An antibody Fv against a nucleotidyltransferase domain-containing protein

A tryptophan sits in a helix of the target, a nucleotidyltransferase domain-containing protein from Campylobacterota, and both chains of the starting antibody Fv meet it. Every structure and binding outcome here is predicted by computation, and none is measured.

Target: MNKSEILDYLKDIKPTLEQKGVEKLGLFGSFAKDSQNEFSDIDIAFKLKSDFLKTYDVWRYFDLTKDIKELVSSKFHKKSDIFDLDSASDLREIIFKEVIYV

Starting design: VH: QVQLPESGPRLVKPSETLSLTCSVSGESITREYFVWTWIRQHPGKGLEWIGNILYTGYAYYSPSLKTRLTISIDTSKNQFYLRLNSATAADTAVYYCARIDARYYLDDDDDDDLGVWGQGTTVTVSS VL: DIVMTQSPLSLPVTPGEPASISCRSSQSLVDSNGNSVLDWYLQKPGQSPQLLIYLASNRASGVPDRFSGSGSGTYFTLKISRVEAEDVGVYYCMQTLQGPETFGQGTKVEIK

Predicted structure:
Amino acid sequence: MNKSEILDYLKDIKPTLEQKGVEKLGLFGSFAKDSQNEFSDIDIAFKLKSDFLKTYDVWRYFDLTKDIKELVSSKFHKKSDIFDLDSASDLREIIFKEVIYV
Amino acid sequence: QVQLPESGPRLVKPSETLSLTCSVSGESITREYFVWTWIRQHPGKGLEWIGNILYTGYAYYSPSLKTRLTISIDTSKNQFYLRLNSATAADTAVYYCARIDARYYLDDDDDDDLGVWGQGTTVTVSS
Amino acid sequence: DIVMTQSPLSLPVTPGEPASISCRSSQSLVDSNGNSVLDWYLQKPGQSPQLLIYLASNRASGVPDRFSGSGSGTYFTLKISRVEAEDVGVYYCMQTLQGPETFGQGTKVEIK
């Protein structure tokens, strides 16, 4: 499995996630850099629409993050991790340079 | 073991800001599927949810307090905060911080304590 | 907002006898996974609340098995099979299905 297969799948699920409040969806990490091995996790970045909390609450945030992880992990039979592009993390700038949006 | 001590001034004058800190010890405040929550209890009354915050900074507030309320988080200090502007005598209460979980999304074999609350701090708003 | 209504509000008990507390929600507490997101807390005199039951029927770690929760949807029951003196305090149901999170009014259990 390669970057192209993952990006194609992310493109397929993005419209459904947009209806749930996702603004941006992308791939980062080893798969995005073509440096993956058989133990690599699939690293997904996302950004919420600015009005997410006008419609939803913190509990719907967990529903959404779990849905993304399960969709990707079930499709590719690999562990997936997510990164919220709005989180206050030192890794944010590194991930911004790597991410491939769909 | 997780502990959530509350701290801050116990006496606040009317019209001033009520400010409290919850210091999280025994774990990282960035753990997934936990919601960092403020709850208060007026003298002789039941529990009132005030609001909560995720480690990402996303906060949700009680509608009755929303216009005066700010909840914030500092993950580098492992702390989250309550700021309630324009205090009145009606804000006199015991204030608790709590870690509330999205239990369904936690691993079945996690042996974490659930529903962890601080000991509470009494804040009196009076001249 | 989801309104939580407890009954009774005051429950005098004799040690060794059973006790039962009900909690009704103004709308269903069933989440998309089929769980009823209803917790029970006990606040003993002078203490902060402690979790007894989560997701309607699961005992939290360290909670004696004389405590049991049941119900789903909009009606829930906490039962104490044999009340002990240490069980006195105020019992609260709480929903965390959606914000704003809400508590019942509390049920004061005391020795008569």

Numbering runs sequentially along each chain. Binder residues are marked heavy or light, and all others belong to the target. Each mutant is built from and compared with the reference, the best design so far.

The first mutant swaps heavy F to A at position 34, N to H at 52 and L to R at 54. Heavy F34 grazes F62, heavy N52 rests on V58, and heavy L54 lies against V58, Y61 and F62. Applied to the reference, the swaps strongly disfavor predicted binding. No reliable pose emerges. A charge in this nonpolar patch is a plausible cause, though it is not isolated.

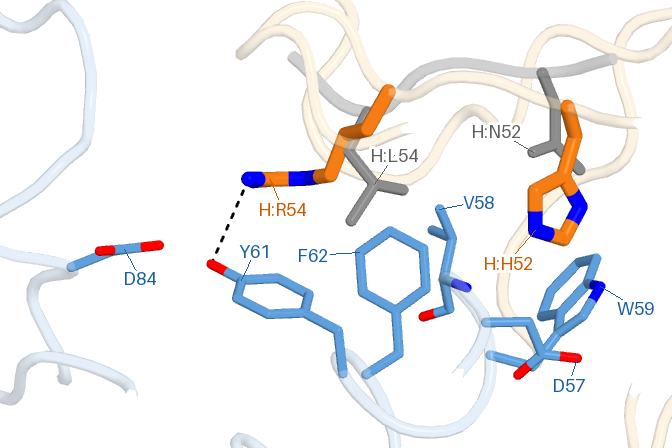
Heavy L to R at 54 and N to H at 52 near V58, Y61 and F62, with old side chains gray, new ones orange and target residues blue. The close-ups each come from a single predicted structure, whose polar contacts are dashed; the text goes by what most predictions agree on, which may be fewer bonds.

The next mutant swaps heavy F to N at position 34, at the edge of F62, and light E to D at 101, which touches and hydrogen-bonds to W59. Predicted binding is essentially unchanged, and the reference stays. Both new residues keep these contacts, suggesting that the shorter acid still reaches the tryptophan.

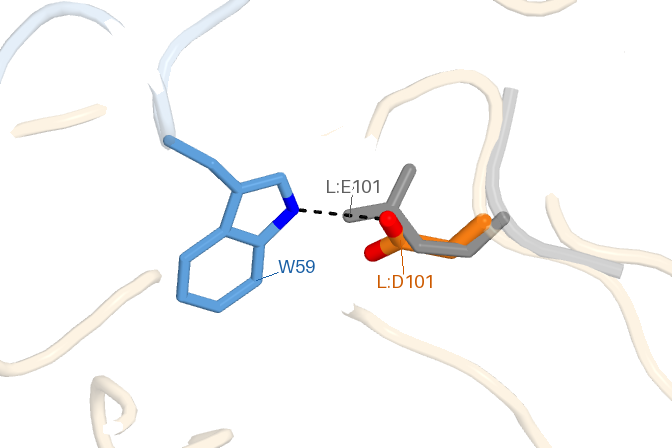
Light E to D at 101 beside W59.

Another mutant swaps heavy Y to D at position 33, V to H at 35 and T to F at 56. Heavy Y33 leans on F62, heavy V35 meets V58, W59 and F62, and heavy T56 skims Y61, D84, D86 and S87. The modelled grip loosens sharply, with no dependable pose. Polar replacements around F62 may be responsible, as may the bulk at 56.

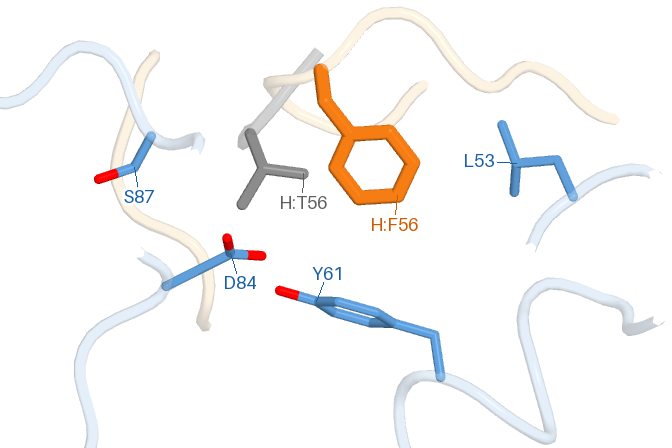
Heavy T to F at 56 near L53, Y61, D84 and S87.

Heavy E to W at position 32 comes with light T to M at 96 and Q to F at 98. The glutamate forms a salt bridge with K69, the threonine contacts W59, and the glutamine brushes D57, W59 and R60. The model suggests far lower affinity and finds no settled pose. The lost charge pair and crowding near W59 are both candidate causes.

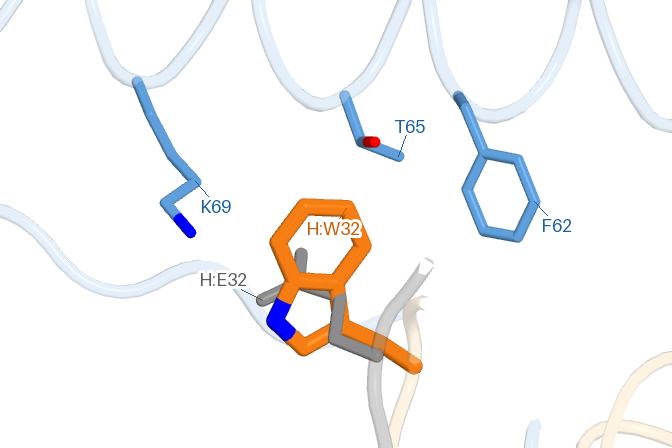
Heavy E to W at 32, laid onto the reference pose, near F62, T65 and K69.

The following mutant swaps heavy N to M at position 52, heavy Y to K at 58 and light T to L at 96. The asparagine touches V58, the tyrosine covers L48, L53 and Y61, and the threonine meets W59. Computed association is heavily disfavored, and no convincing complex forms. Lysine is probably a poor substitute for a ring on that hydrophobic surface, although the other swaps may contribute.

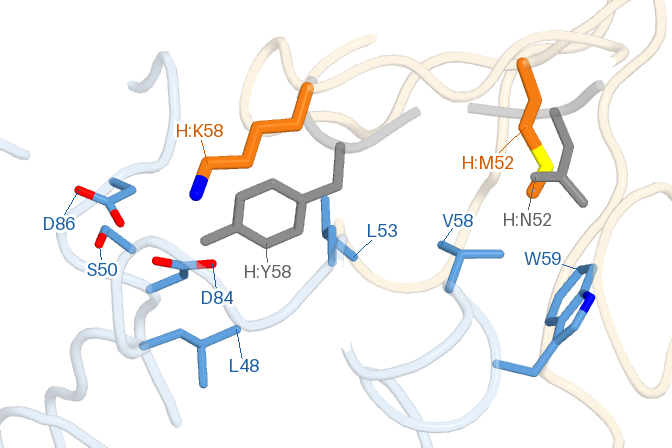
Heavy Y to K at 58 and N to M at 52 near L48, L53 and V58.

Heavy I to F at position 100 and light E to Y at 101 replace two residues that flank W59, the glutamate also hydrogen-bonding to it. Together they strongly disfavor predicted binding, leaving the pose unresolved. Two added rings may crowd the tryptophan while removing the carboxylate that suits its indole NH.

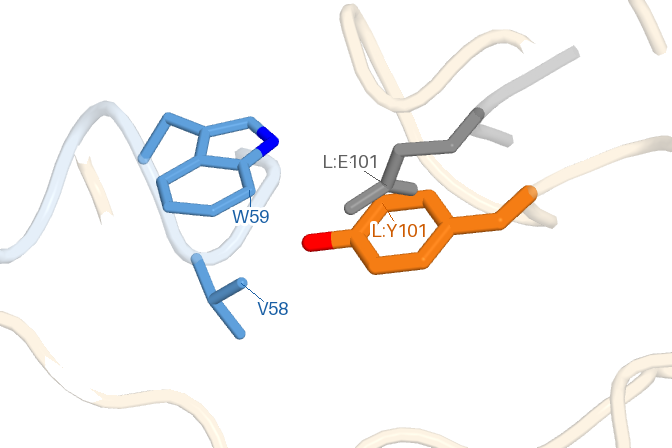
Light E to Y at 101 near V58 and W59.

The next swaps are heavy F to Y at position 34, which grazes F62, and V to I at 35, which contacts V58, W59 and F62. Predicted binding is greatly weakened. There is no trustworthy pose, and the old contacts do not explain so large a response to such small additions.

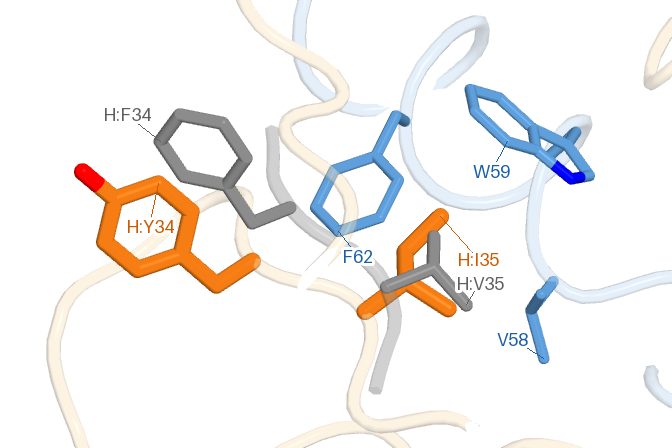
Heavy V to I at 35 and F to Y at 34 near V58, W59 and F62.

Heavy V to Y at position 35 is paired with heavy Y to R at 58. The valine faces V58, W59 and F62, and the original tyrosine faces L48, L53 and Y61. The modelled grip loosens severely, and no pose is well supported. The new ring may be too large for its space, and arginine may suit the nonpolar surface poorly.

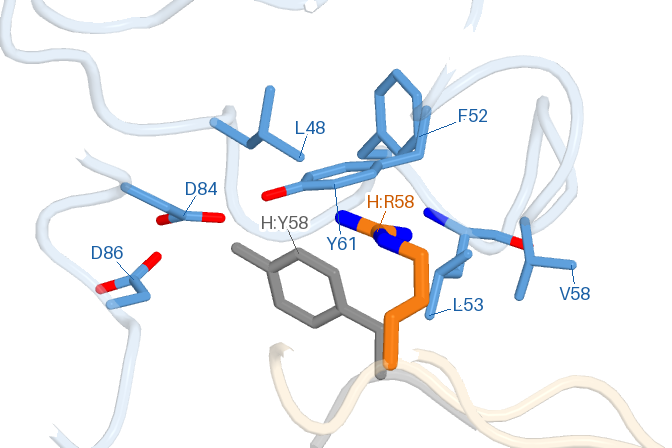
Heavy Y to R at 58, laid onto the reference pose, near L48, L53 and Y61.

Another mutant swaps heavy L to F at position 54, against V58, Y61 and F62, and Y to F at 58, against L48, L53 and Y61. The model suggests lower affinity. Heavy F54 keeps its partners, heavy F58 trades L48 for D84, and the pose shifts. Hydrogen bonds appear to Y61 and the A88 backbone, but heavy V35 and heavy I100 leave W59, and heavy Y60 leaves D57. The new bonds apparently do not repay the lost packing.

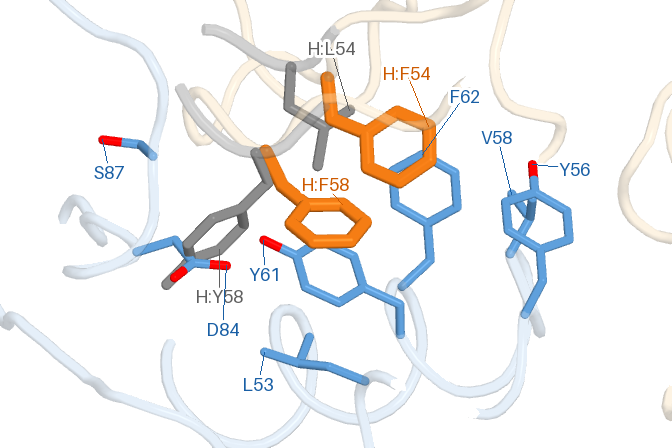
Heavy L to F at 54 and Y to F at 58 near L53, V58, Y61 and F62, with the reference laid onto the new pose.

Heavy A to M at position 59 accompanies light T to F at 96. The alanine just reaches L53, and the threonine rests on W59. Computed association is disfavored relative to the reference. Heavy M59 makes no lasting contact, while light F96 still meets W59. The ring may fit awkwardly, but the contacts give no clear cause.

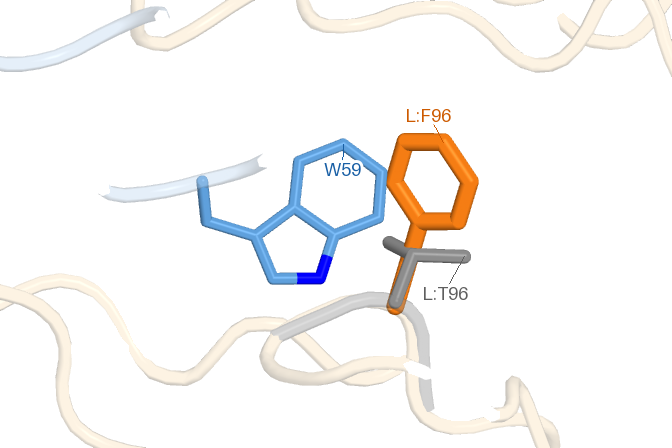
Light T to F at 96 beside W59, with the reference laid onto the new pose.

The next mutant swaps heavy V to I at position 35, against V58, W59 and F62, and light G to Q at 99, whose backbone hydrogen-bonds to D57. The pair favors predicted binding, and this mutant becomes the reference. Heavy I35 keeps the valine's partners. Light Q99 retains the backbone bond, lies against D57 and V58, and hydrogen-bonds to the V58 backbone. Heavy Y60 gains V58 and the light T96 backbone bonds to W59, though light E101 stops packing there. Glutamine plausibly helps by supplying a side chain where there was none. Isoleucine is evidently tolerated here, which casts suspicion on heavy Y34, or that combination, in the earlier pairing.

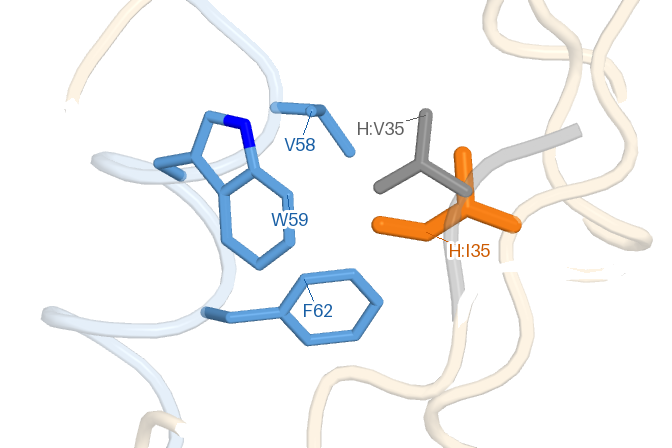
Heavy V to I at 35 near V58, W59 and F62.

Heavy E to Q at position 32 comes with heavy Y to H at 55. In the current reference, the glutamate only brushes I82 and the tyrosine only brushes S87. The modelled grip tightens, and both swaps are kept. Heavy Q32 hydrogen-bonds to the I82 backbone, and heavy H55 touches and hydrogen-bonds to S87. Heavy T56 settles on D84 and D86, and heavy Y58 bonds to D86. An amide can donate a hydrogen bond where a carboxylate cannot, and the smaller ring may let its loop sit closer. Either could explain the gain.

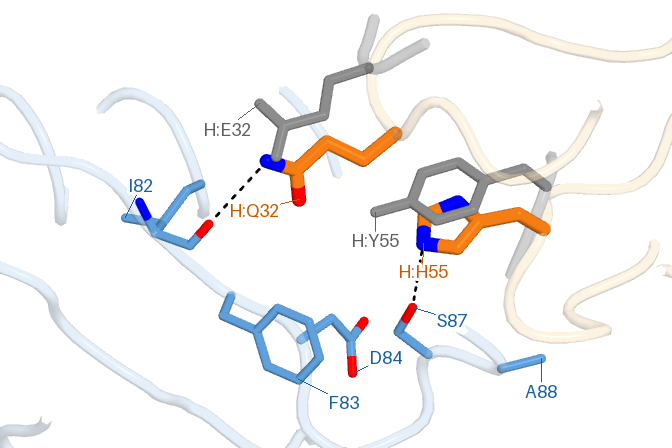
Heavy Y to H at 55 and E to Q at 32 near I82, D84 and S87.

The following mutant swaps light D to N at position 31, N to Y at 33 and T to V at 96. The aspartate has no stable contact, the original asparagine hydrogen-bonds to K66, and the threonine meets W59 through packing and a backbone bond. The model suggests higher affinity, and all three swaps enter the reference. Light N31 remains unengaged, light Y33 lies along K66 and hydrogen-bonds to D63, and light V96 keeps the packing without the bond. Heavy A102 packs against W59, heavy Y33 bonds to K69, and the heavy L106 backbone bonds to K66. Tyrosine's reach and valine's threonine-like size probably help, but neither is tested alone.

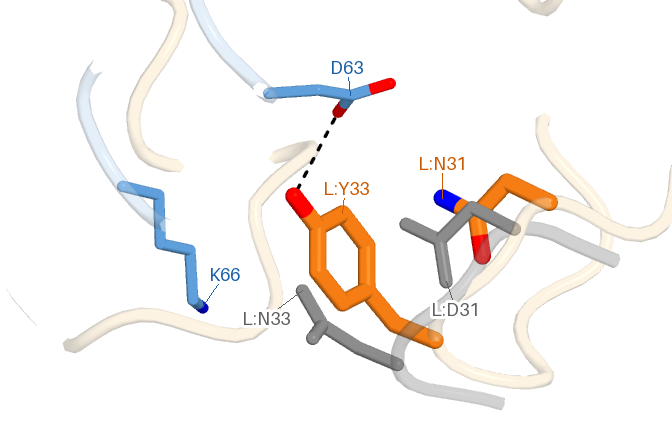
Light N to Y at 33 and D to N at 31 near D63 and K66.

Another mutant swaps heavy I to V at position 35, light V to T at 96 and light Q to G at 99, restoring the starting residues there. The isoleucine contacts V58, W59 and F62, light V96 contacts W59, and the glutamine holds D57 and V58. Computed association is disfavored, so the reference stands. The first two positions keep their partners, but light G99 retains only its backbone bond to D57. Heavy Y60 loses V58 and heavy Y58 loses D84, although heavy N52 and heavy Y105 gain contacts. The missing glutamine side chain is the likeliest cause, without being isolated.

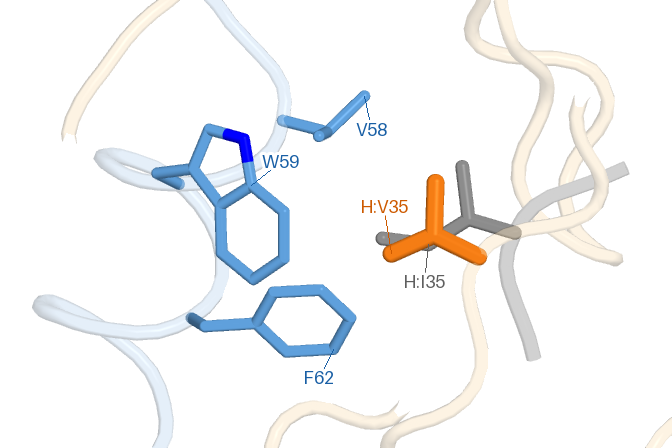
Heavy I to V at 35 near V58, W59 and F62.

Heavy L to R at position 54 is paired with light Q to Y at 99. The leucine sits against V58, Y61 and F62, and the glutamine against D57 and V58. The swaps strongly disfavor predicted binding, and no credible pose remains. Both mutants with heavy R54 fare this way, consistent with a patch that rejects charge, though each carries other swaps.

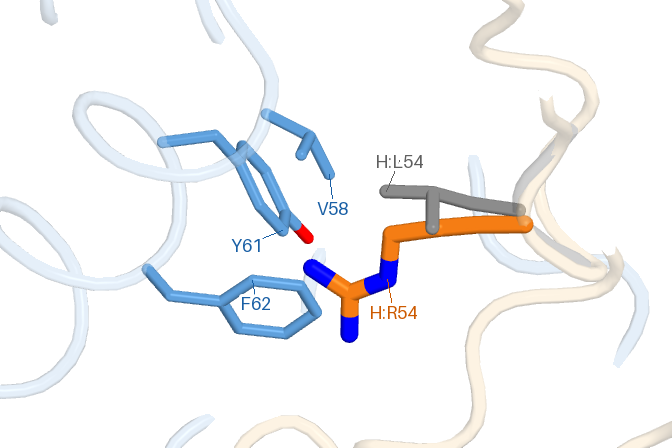
Heavy L to R at 54, laid onto the reference pose, near V58, Y61 and F62.

The best design carries heavy Q32, I35 and H55 with light N31, Y33, V96 and Q99. It is predicted to bind far better than the start, with a confidently modelled interface.

Final design: VH: QVQLPESGPRLVKPSETLSLTCSVSGESITRQYFIWTWIRQHPGKGLEWIGNILHTGYAYYSPSLKTRLTISIDTSKNQFYLRLNSATAADTAVYYCARIDARYYLDDDDDDDLGVWGQGTTVTVSS VL: DIVMTQSPLSLPVTPGEPASISCRSSQSLVNSYGNSVLDWYLQKPGQSPQLLIYLASNRASGVPDRFSGSGSGTYFTLKISRVEAEDVGVYYCMQVLQQPETFGQGTKVEIK

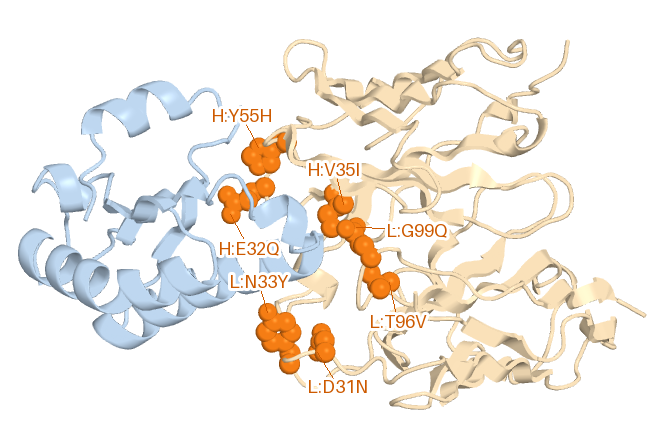
The final complex, with the target pale blue, the binder pale orange and side chains that differ from the start as orange spheres.

The predictions favor a close, nonpolar fit around the target's V58, W59, Y61 and F62. Modest aliphatic side chains supply it at heavy 35, 54 and 102 and light 96, flanked by tyrosines at heavy 33, 58, 60 and 105, while an acid at light 101 hydrogen-bonds to W59. Around this core they favor neutral hydrogen-bonding groups: light Q99 for D57 and V58, light Y33 for D63, heavy Q32 for I82, heavy H55 for S87, and heavy Y58 for D84 and D86. They disfavor designs with positive charge at heavy 54 or 58, phenylalanine at both, or rings at heavy 35 and 100 or light 96 and 101. Because every mutant combines swaps, these single-position preferences remain inferences.